# Fitting a minibinder to a staphylococcal single-stranded DNA-binding protein

A binding site made of exposed β-strands poses two chemical problems at once. Its backbone groups need hydrogen-bond partners in the right geometry, and its nonpolar side chains need covering without stranding nearby charges away from water. Here the site belongs to the single-stranded DNA-binding protein of Staphylococcus, and the binder is a 74-residue helical miniprotein. Every structure and binding outcome below comes from computation rather than experiment.

Target sequence: MINKVIYSGRIATDLKLRKSKNDKSYVFFNIAVPRQFDNDRTDFINCVVWGKQAESLVNYQSKGNLIILEGSTETYKKDNINMSRCLVEKIIFLENKKDYVAEDDINDEFISADDLPF

Starting binder: GRPRLVNVGSLSDVVAGPRTDEEVRERFSALLREMEAELRRSGRGSPRILREARRIFERAVEAALRELRRRQAQ

The binder's N-terminal loop and the start of helix 1 run along the target, making backbone hydrogen bonds with target Lys4 and Ile6. Helices 2 and 3 cover a nonpolar surface that includes target Ile68, Ile92 and Leu94. Binder Arg44 and Arg59 form salt bridges with target Glu95 and Glu70, respectively.

Each step modifies the parent, meaning the best design so far. Target residues are always labelled as such, and all others belong to the binder.

## Step 1: Arg2→Pro

Arg2→Pro leaves predicted binding essentially unchanged. In the N-terminal loop, Arg2 sits near target Arg10, bringing like charges together, while proline makes no lasting contact. Removing a repulsion might seem useful, but a mobile chain end probably pays little for it. The starting design remains the parent.

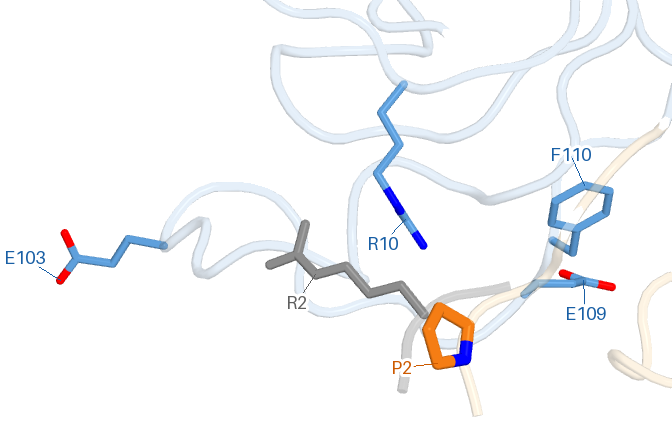
Arg2→Pro near target Arg10, Glu103, Glu109 and Phe110, with the old side chain in gray, the new one in orange and target residues in blue. In every panel, a dashed line is a polar contact in that particular model; the text goes by what most predictions agree on, which may be fewer bonds.

## Step 2: Ala64→Ser/Glu67→Pro

Ala64→Ser/Glu67→Pro is predicted to weaken binding and is dropped. In the parent's helix 3, Ala64 grazes target Ile2, while Glu67 rests against that residue and hydrogen-bonds to the backbone of target Met1. The variant cannot be placed reliably, so its contacts are unknown. Proline is a plausible cause, since it lacks both the carboxylate and the backbone NH that a helix uses.

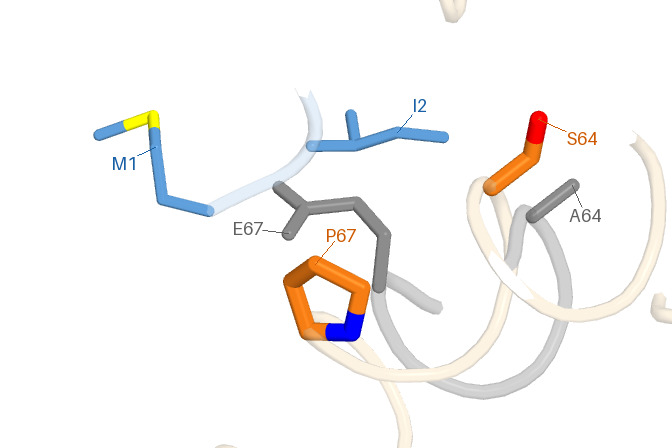
Ala64→Ser/Glu67→Pro overlaid on the parent's pose, with target Met1 and Ile2.

## Step 3: Asn7→Lys/Arg70→Ser

With Asn7→Lys/Arg70→Ser, the modelled interaction gets weaker. Asn7 in the loop lies against target Val33, and Arg70 in helix 3 only brushes target Met1. Lysine may sit poorly beside a nonpolar valine, but the variant has no dependable docking geometry, and the two effects cannot be separated. Neither substitution is kept.

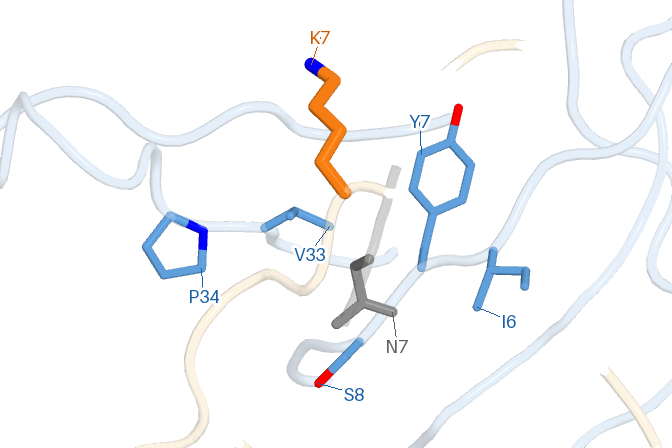
Asn7→Lys with target Tyr7, Ser8, Val33 and Pro34.

## Step 4: Ile56→Tyr/Glu67→Gly

Ile56→Tyr/Glu67→Gly is predicted to destabilize the complex greatly. Ile56 in helix 3 nestles among target Ile6, Glu70 and Ile92, where a tyrosine ring may be too large. Glycine removes the side chain that reaches target Met1 and Ile2, and it also tends to loosen helices. Either could explain why no convincing bound arrangement emerges. The parent stays.

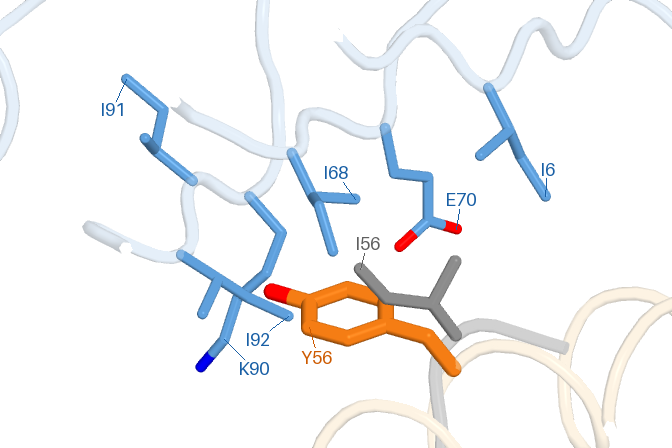
Ile56→Tyr overlaid on the parent's pose, among target Ile6, Ile68, Glu70 and Ile92.

## Step 5: Val6→Ala

Val6→Ala is predicted to impair binding and is discarded. Val6 hydrogen-bonds to target Ser8 through its backbone, which alanine could also do, yet the variant's position on the target is uncertain. One inference is that β-branched valine holds the loop in an extended shape, whereas alanine gives it more freedom.

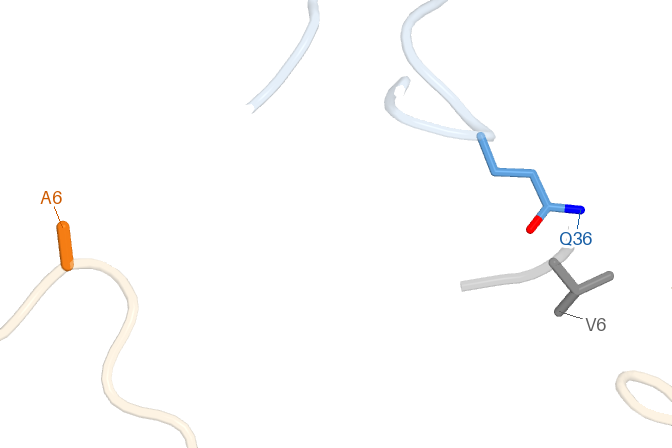
Val6→Ala overlaid on the parent's pose, near target Gln36.

## Step 6: Glu52→Ile

The modelled interaction gets weaker with Glu52→Ile, so the parent is retained. Glu52 in helix 3 leans on target Ile92, which might suggest that a nonpolar replacement would suit. The variant, however, has no reliable placement. Glutamate may fit because its methylene groups can touch the target while its charged tip stays in polar surroundings.

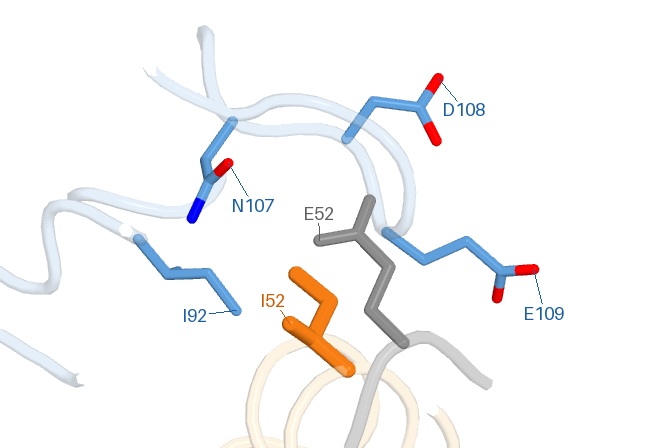
Glu52→Ile with target Ile92, Asn107, Asp108 and Glu109.

## Step 7: Pro3→Val/Val6→Pro

Pro3→Val/Val6→Pro is predicted to strengthen binding greatly, and this variant becomes the parent. Where Pro3 only skims target Arg10 and Leu66, Val3 settles against the leucine. Pro6 keeps the backbone hydrogen bond to target Ser8, and its ring restricts backbone rotation. Better nonpolar contact and a loop that is cheaper to order could both contribute, but this step does not divide the credit.

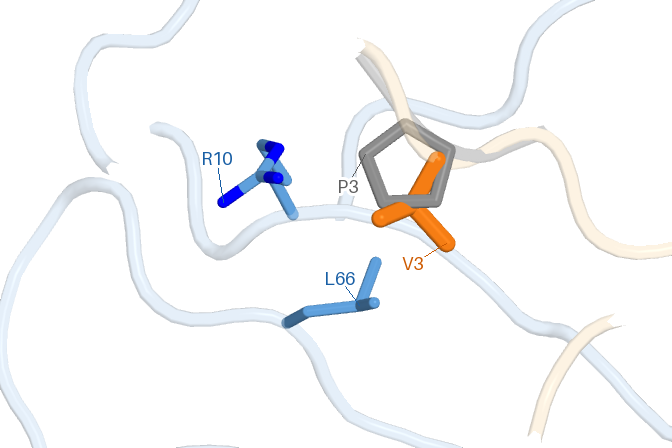
Pro3→Val beside target Arg10 and Leu66.

## Step 8: Ile56→Ala

Ile56→Ala makes little difference to predicted binding and is not adopted. Alanine still touches target Glu70 but no longer reaches target Ile6 or Ile92, while Arg59 gains contact with target Lys90. That gain may offset the loss, or Ile56 may contribute less than its central location suggests.

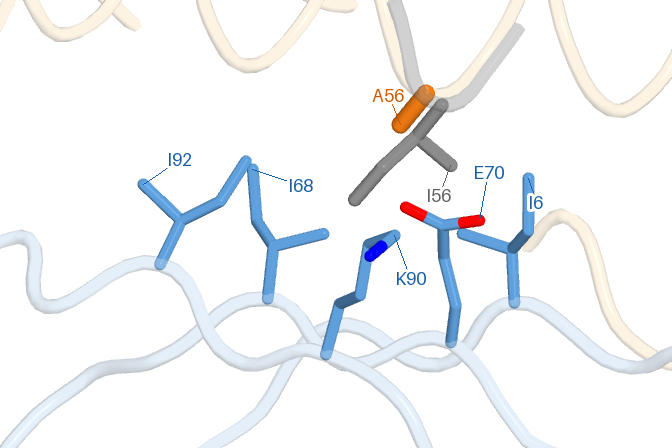
Ile56→Ala among target Ile6, Glu70, Lys90 and Ile92.

## Step 9: Ala53→Gly

After Ala53→Gly, the modelled interaction is about as strong as before. Both residues make only glancing contact with target Ile92 from helix 3, so the methyl group appears to add little to the interface. The parent keeps its alanine.

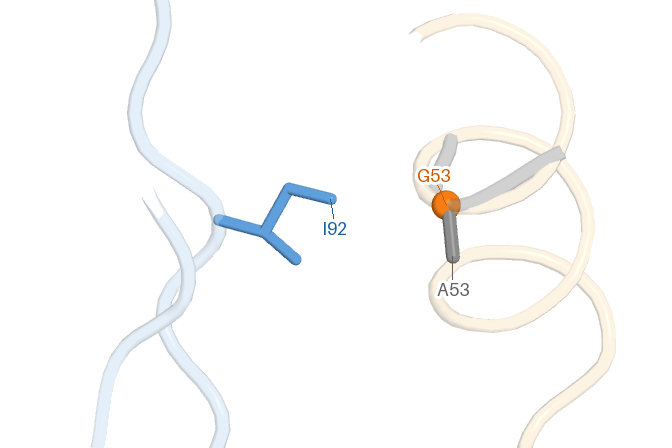
Ala53→Gly beside target Ile92.

## Step 10: Arg2→Ala/Pro6→Val

Arg2→Ala/Pro6→Val is predicted to destabilize the complex and is dropped. Position 2 has no persistent contact before or after. At position 6, the backbone hydrogen bond to target Ser8 fades to a light touch. Leu5 loses target Leu66 and gains target Ile68, while Asn7 picks up contact with target Tyr7 and a hydrogen bond to the backbone of target Ser8.

Since position 2 tolerates a change in step 1, losing Pro6 is the likelier cause. Proline, valine and alanine at position 6 together fit the idea that a more constrained backbone helps.

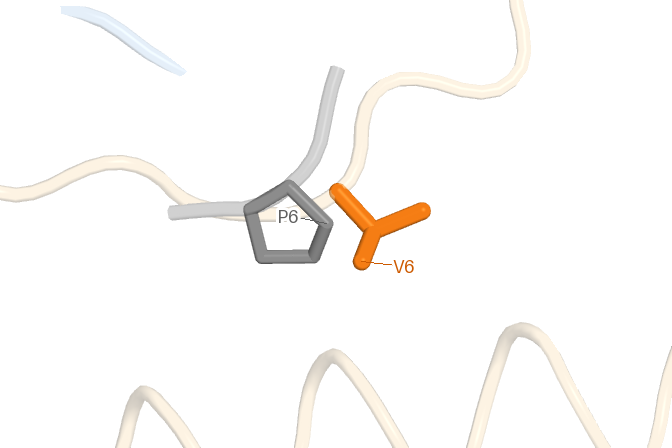
Pro6→Val, with no target residue close enough to be drawn.

## Step 11: Asn7→His/Glu67→Asp

Asn7→His/Glu67→Asp is predicted to impair binding severely. Asn7 lightly touches target Val33, Pro34 and Gln36, and histidine makes fuller contact with that glutamine. Asp67 preserves the hydrogen bond and packing with target Met1 but, one methylene shorter than glutamate, loses target Ile2. Arg44 also slips off target Leu94. The lost nonpolar contacts may outweigh the gain, though neither substitution is isolated. The parent is unchanged.

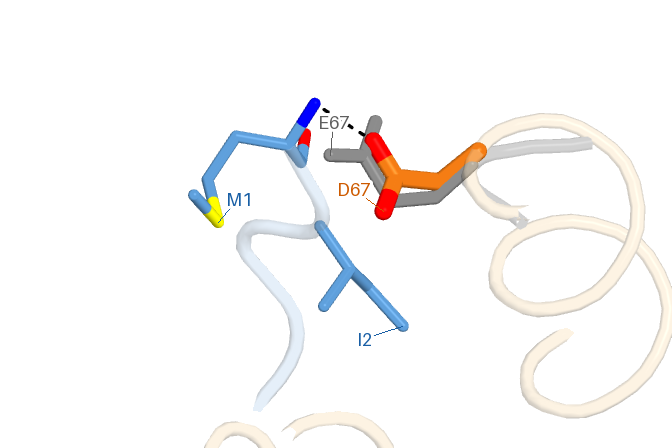
Glu67→Asp near target Met1 and Ile2, with the parent overlaid on the variant's pose.

## Step 12: Ile49→Val/Arg55→Glu

Ile49→Val/Arg55→Glu is predicted to improve binding, and both helix 3 substitutions pass into the new parent. Val49 covers target Ile92 and Leu94, as isoleucine does, and position 55 has no stable target contact with either side chain. The contacts therefore do not explain the gain. A subtly better fit or a better charge balance along this arginine-rich helix is possible.

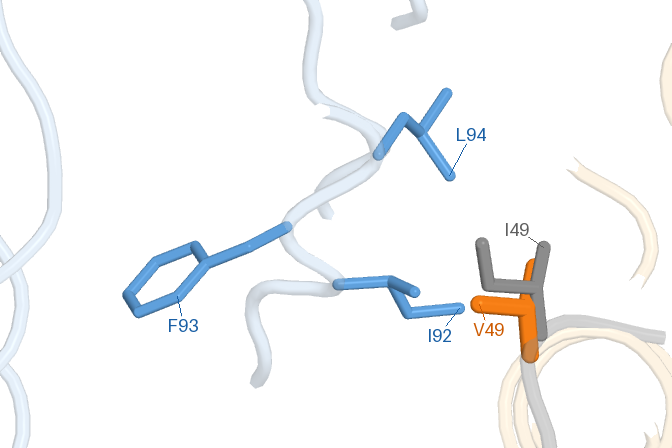
Ile49→Val with target Ile92, Phe93 and Leu94.

## Step 13: Met35→Tyr/Glu52→Met

With Met35→Tyr/Glu52→Met, the modelled interaction gets much weaker, and the pair is discarded. In helix 2, Tyr35 retains methionine's contact with target Ile68 and adds packing and a hydrogen bond to target Ser8. Met52 keeps glutamate's contact with target Ile92 but loses target Lys90.

Elsewhere, Arg4 gains a hydrogen bond to target Asn39, but Pro6 loses its bond to target Ser8, Leu5 leaves target Leu66, and Leu39 leaves target Ile68. The rigid ring may displace its neighbours, and removing the charge at position 52 may also cost something. A new hydrogen bond has to be weighed against what disappears around it.

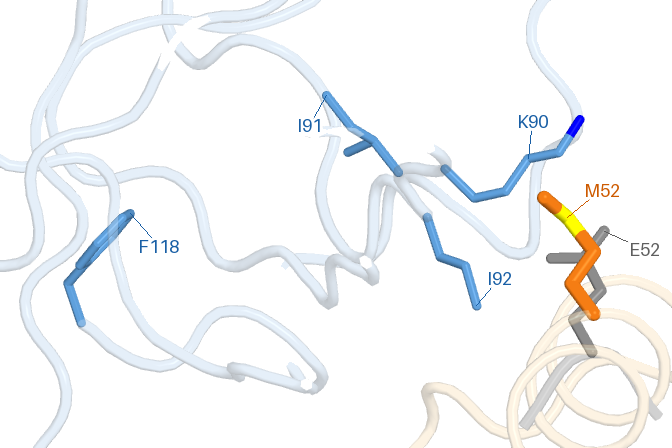
Glu52→Met with target Lys90, Ile91, Ile92 and Phe118.

## Step 14: Leu5→Lys

Leu5→Lys is predicted to weaken binding sharply. From the loop, the parent's Leu5 fits against target Ser8, Leu66 and Ile68. Lysine would bring a charge into this largely nonpolar patch, where shedding its water is costly. That may be why the model finds no trustworthy position for the variant. Leu5 stays.

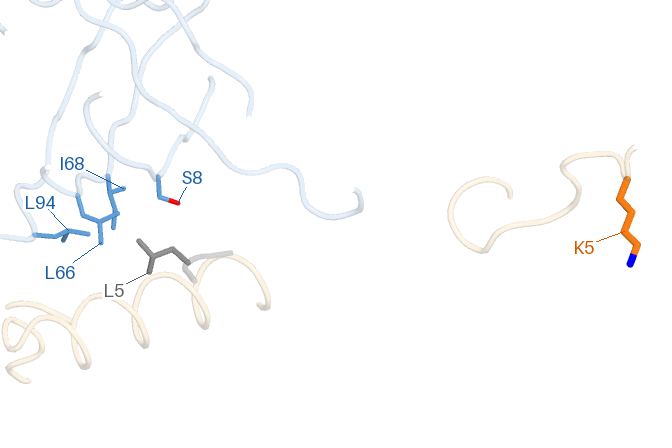
Leu5→Lys overlaid on the parent's pose, among target Ser8, Leu66, Ile68 and Leu94.

## Step 15: Leu11→Phe/Arg59→Gln

Leu11→Phe/Arg59→Gln is predicted to destabilize the complex substantially and is not kept. In helix 1, Phe11 still contacts target Ile2, Lys4 and Ile6 but lacks leucine's backbone hydrogen bond to that lysine. Neutral Gln59 gives up the salt bridge from helix 3 to target Glu70.

The loop's contacts shift too. A backbone bond to target Ile6 passes from Gly9 to Val8, Asn7 engages target Tyr7 and Ser8, and Leu5 loses target Leu66. Disturbed backbone pairing and the missing ion pair are both plausible causes.

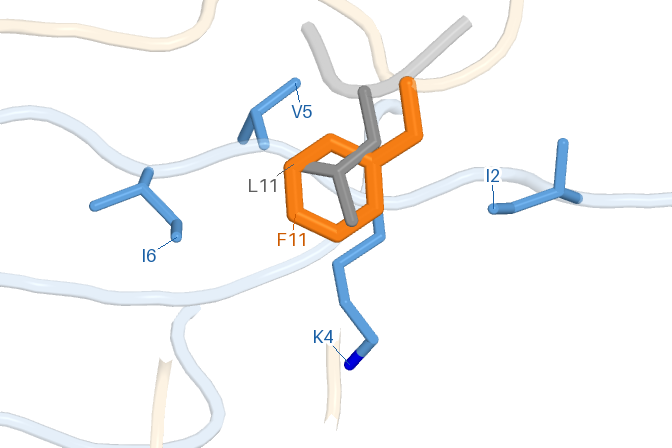
Leu11→Phe with target Ile2, Lys4, Val5 and Ile6.

## Step 16: Leu39→Ala

The modelled interaction gets far weaker with Leu39→Ala. Leu39 extends from helix 2 onto target Ile68 and Leu94, a distance that a methyl group is unlikely to span. The variant cannot be docked with confidence, but this single substitution suggests that nonpolar bulk here supports the interface, the binder's fold or both. The parent keeps leucine.

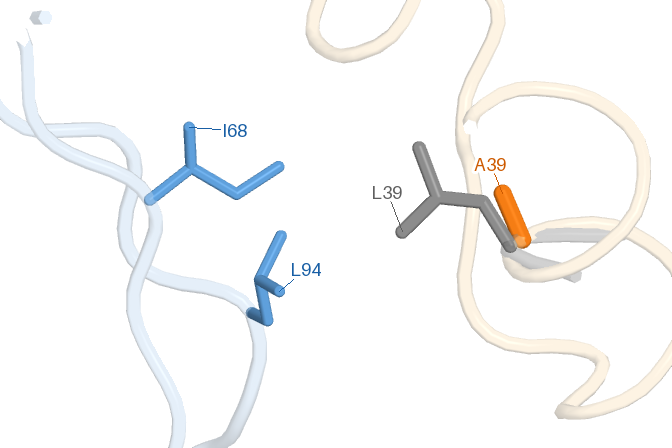
Leu39→Ala overlaid on the parent's pose, with target Ile68 and Leu94.

## Step 17: Ile56→Leu

Ile56→Leu is predicted to leave binding about the same, so the parent stands. Leucine retains target Ile6 and Glu70 but loses target Lys90 and Ile92, and Leu39 loses target Ile68. Along with the alanine in step 8, this suggests that position 56 accepts several small or medium aliphatic side chains.

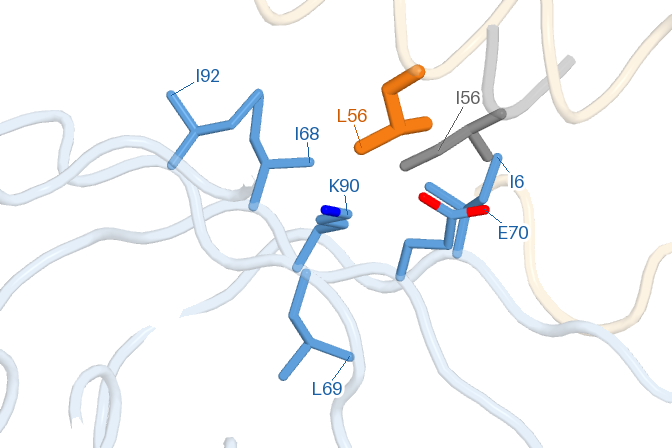
Ile56→Leu among target Ile6, Ile68, Glu70, Lys90 and Ile92.

## Step 18: Leu5→Ala/Glu52→Lys

Leu5→Ala/Glu52→Lys is predicted to impair binding greatly and is dropped. Alanine removes most of the side chain that covers target Ser8, Leu66 and Ile68. Glu52 lies against target Lys90 and Ile92, so reversing its charge could introduce repulsion from the lysine. Both explanations are inferences from the parent, because the variant's bound geometry is unresolved.

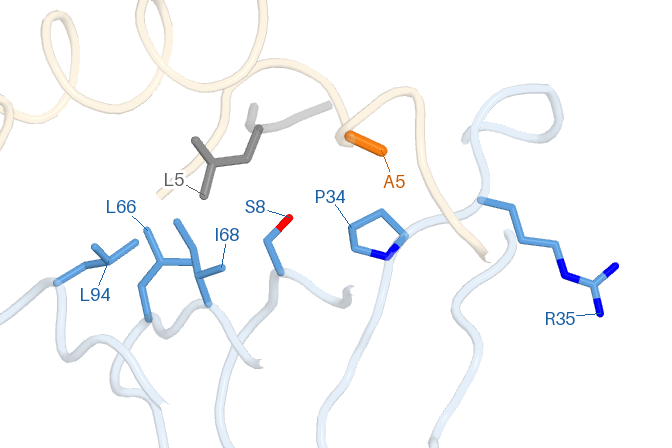
Leu5→Ala overlaid on the parent's pose, near target Ser8, Leu66, Ile68 and Leu94.

## Step 19: Ala64→Ser

Ala64→Ser is predicted to stabilize the complex and is carried forward. Serine, like alanine, only grazes target Ile2, so the contacts offer no explanation. The result does suggest that Glu67→Pro is responsible for the loss in step 2, although the parents differ. A useful substitution can be hidden by the one it arrives with.

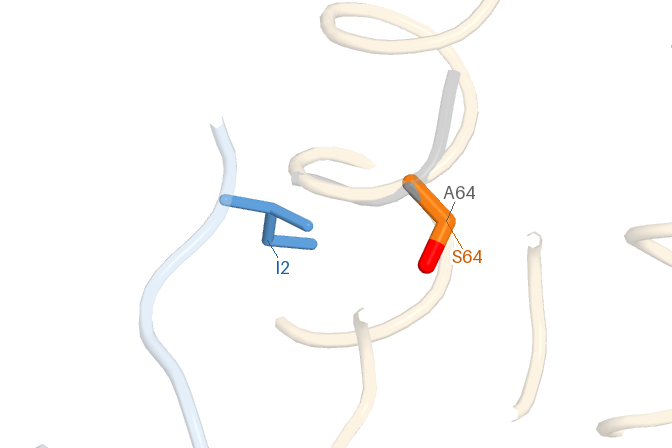
Ala64→Ser beside target Ile2.

## The resulting design

The best design overall is the product of step 19, carrying Pro3→Val/Val6→Pro/Ile49→Val/Arg55→Glu/Ala64→Ser. Together these substitutions are predicted to strengthen binding greatly over the start, and the interface is modelled with confidence.

Final binder: GRVRLPNVGSLSDVVAGPRTDEEVRERFSALLREMEAELRRSGRGSPRVLREAREIFERAVEASLRELRRRQAQ

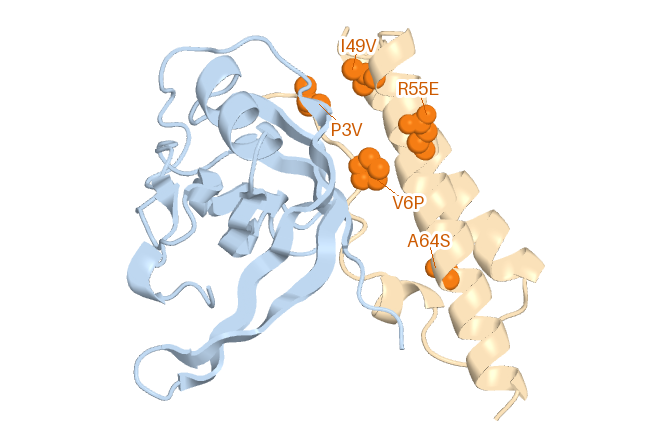
The whole final complex, with the target in pale blue, the binder in pale orange and side chains that differ from the start as orange spheres.

## What this target wants from a binder

The predictions favor aliphatic cover for target Leu66, Ile68, Ile92 and Leu94. Leu5 and Leu39 have the clearest support from single substitutions, and Val3, Met35 and Val49 extend that surface. Position 56 is more forgiving, accepting alanine, leucine or isoleucine.

They also favor a constrained N-terminal loop, with proline at position 6 and the backbones of Gly9 and Leu11 paired to target Ile6 and Lys4. Around the nonpolar centre, the preferred design matches charges: Arg44 with target Glu95, Glu52 with target Lys90, and Arg59 with target Glu70. Glu67 is long enough to reach both target Met1 and Ile2, and serine is preferred to alanine at nearby position 64.

The predictions argue against a positive charge at position 5, alanine at 6 or 39, and isoleucine at 52. More tentatively, because the evidence comes from paired substitutions, they disfavor aromatic rings at 11, 35 and 56, lysine or histidine at 7, loss of the charge at 59, and shorter or helix-breaking residues at 67.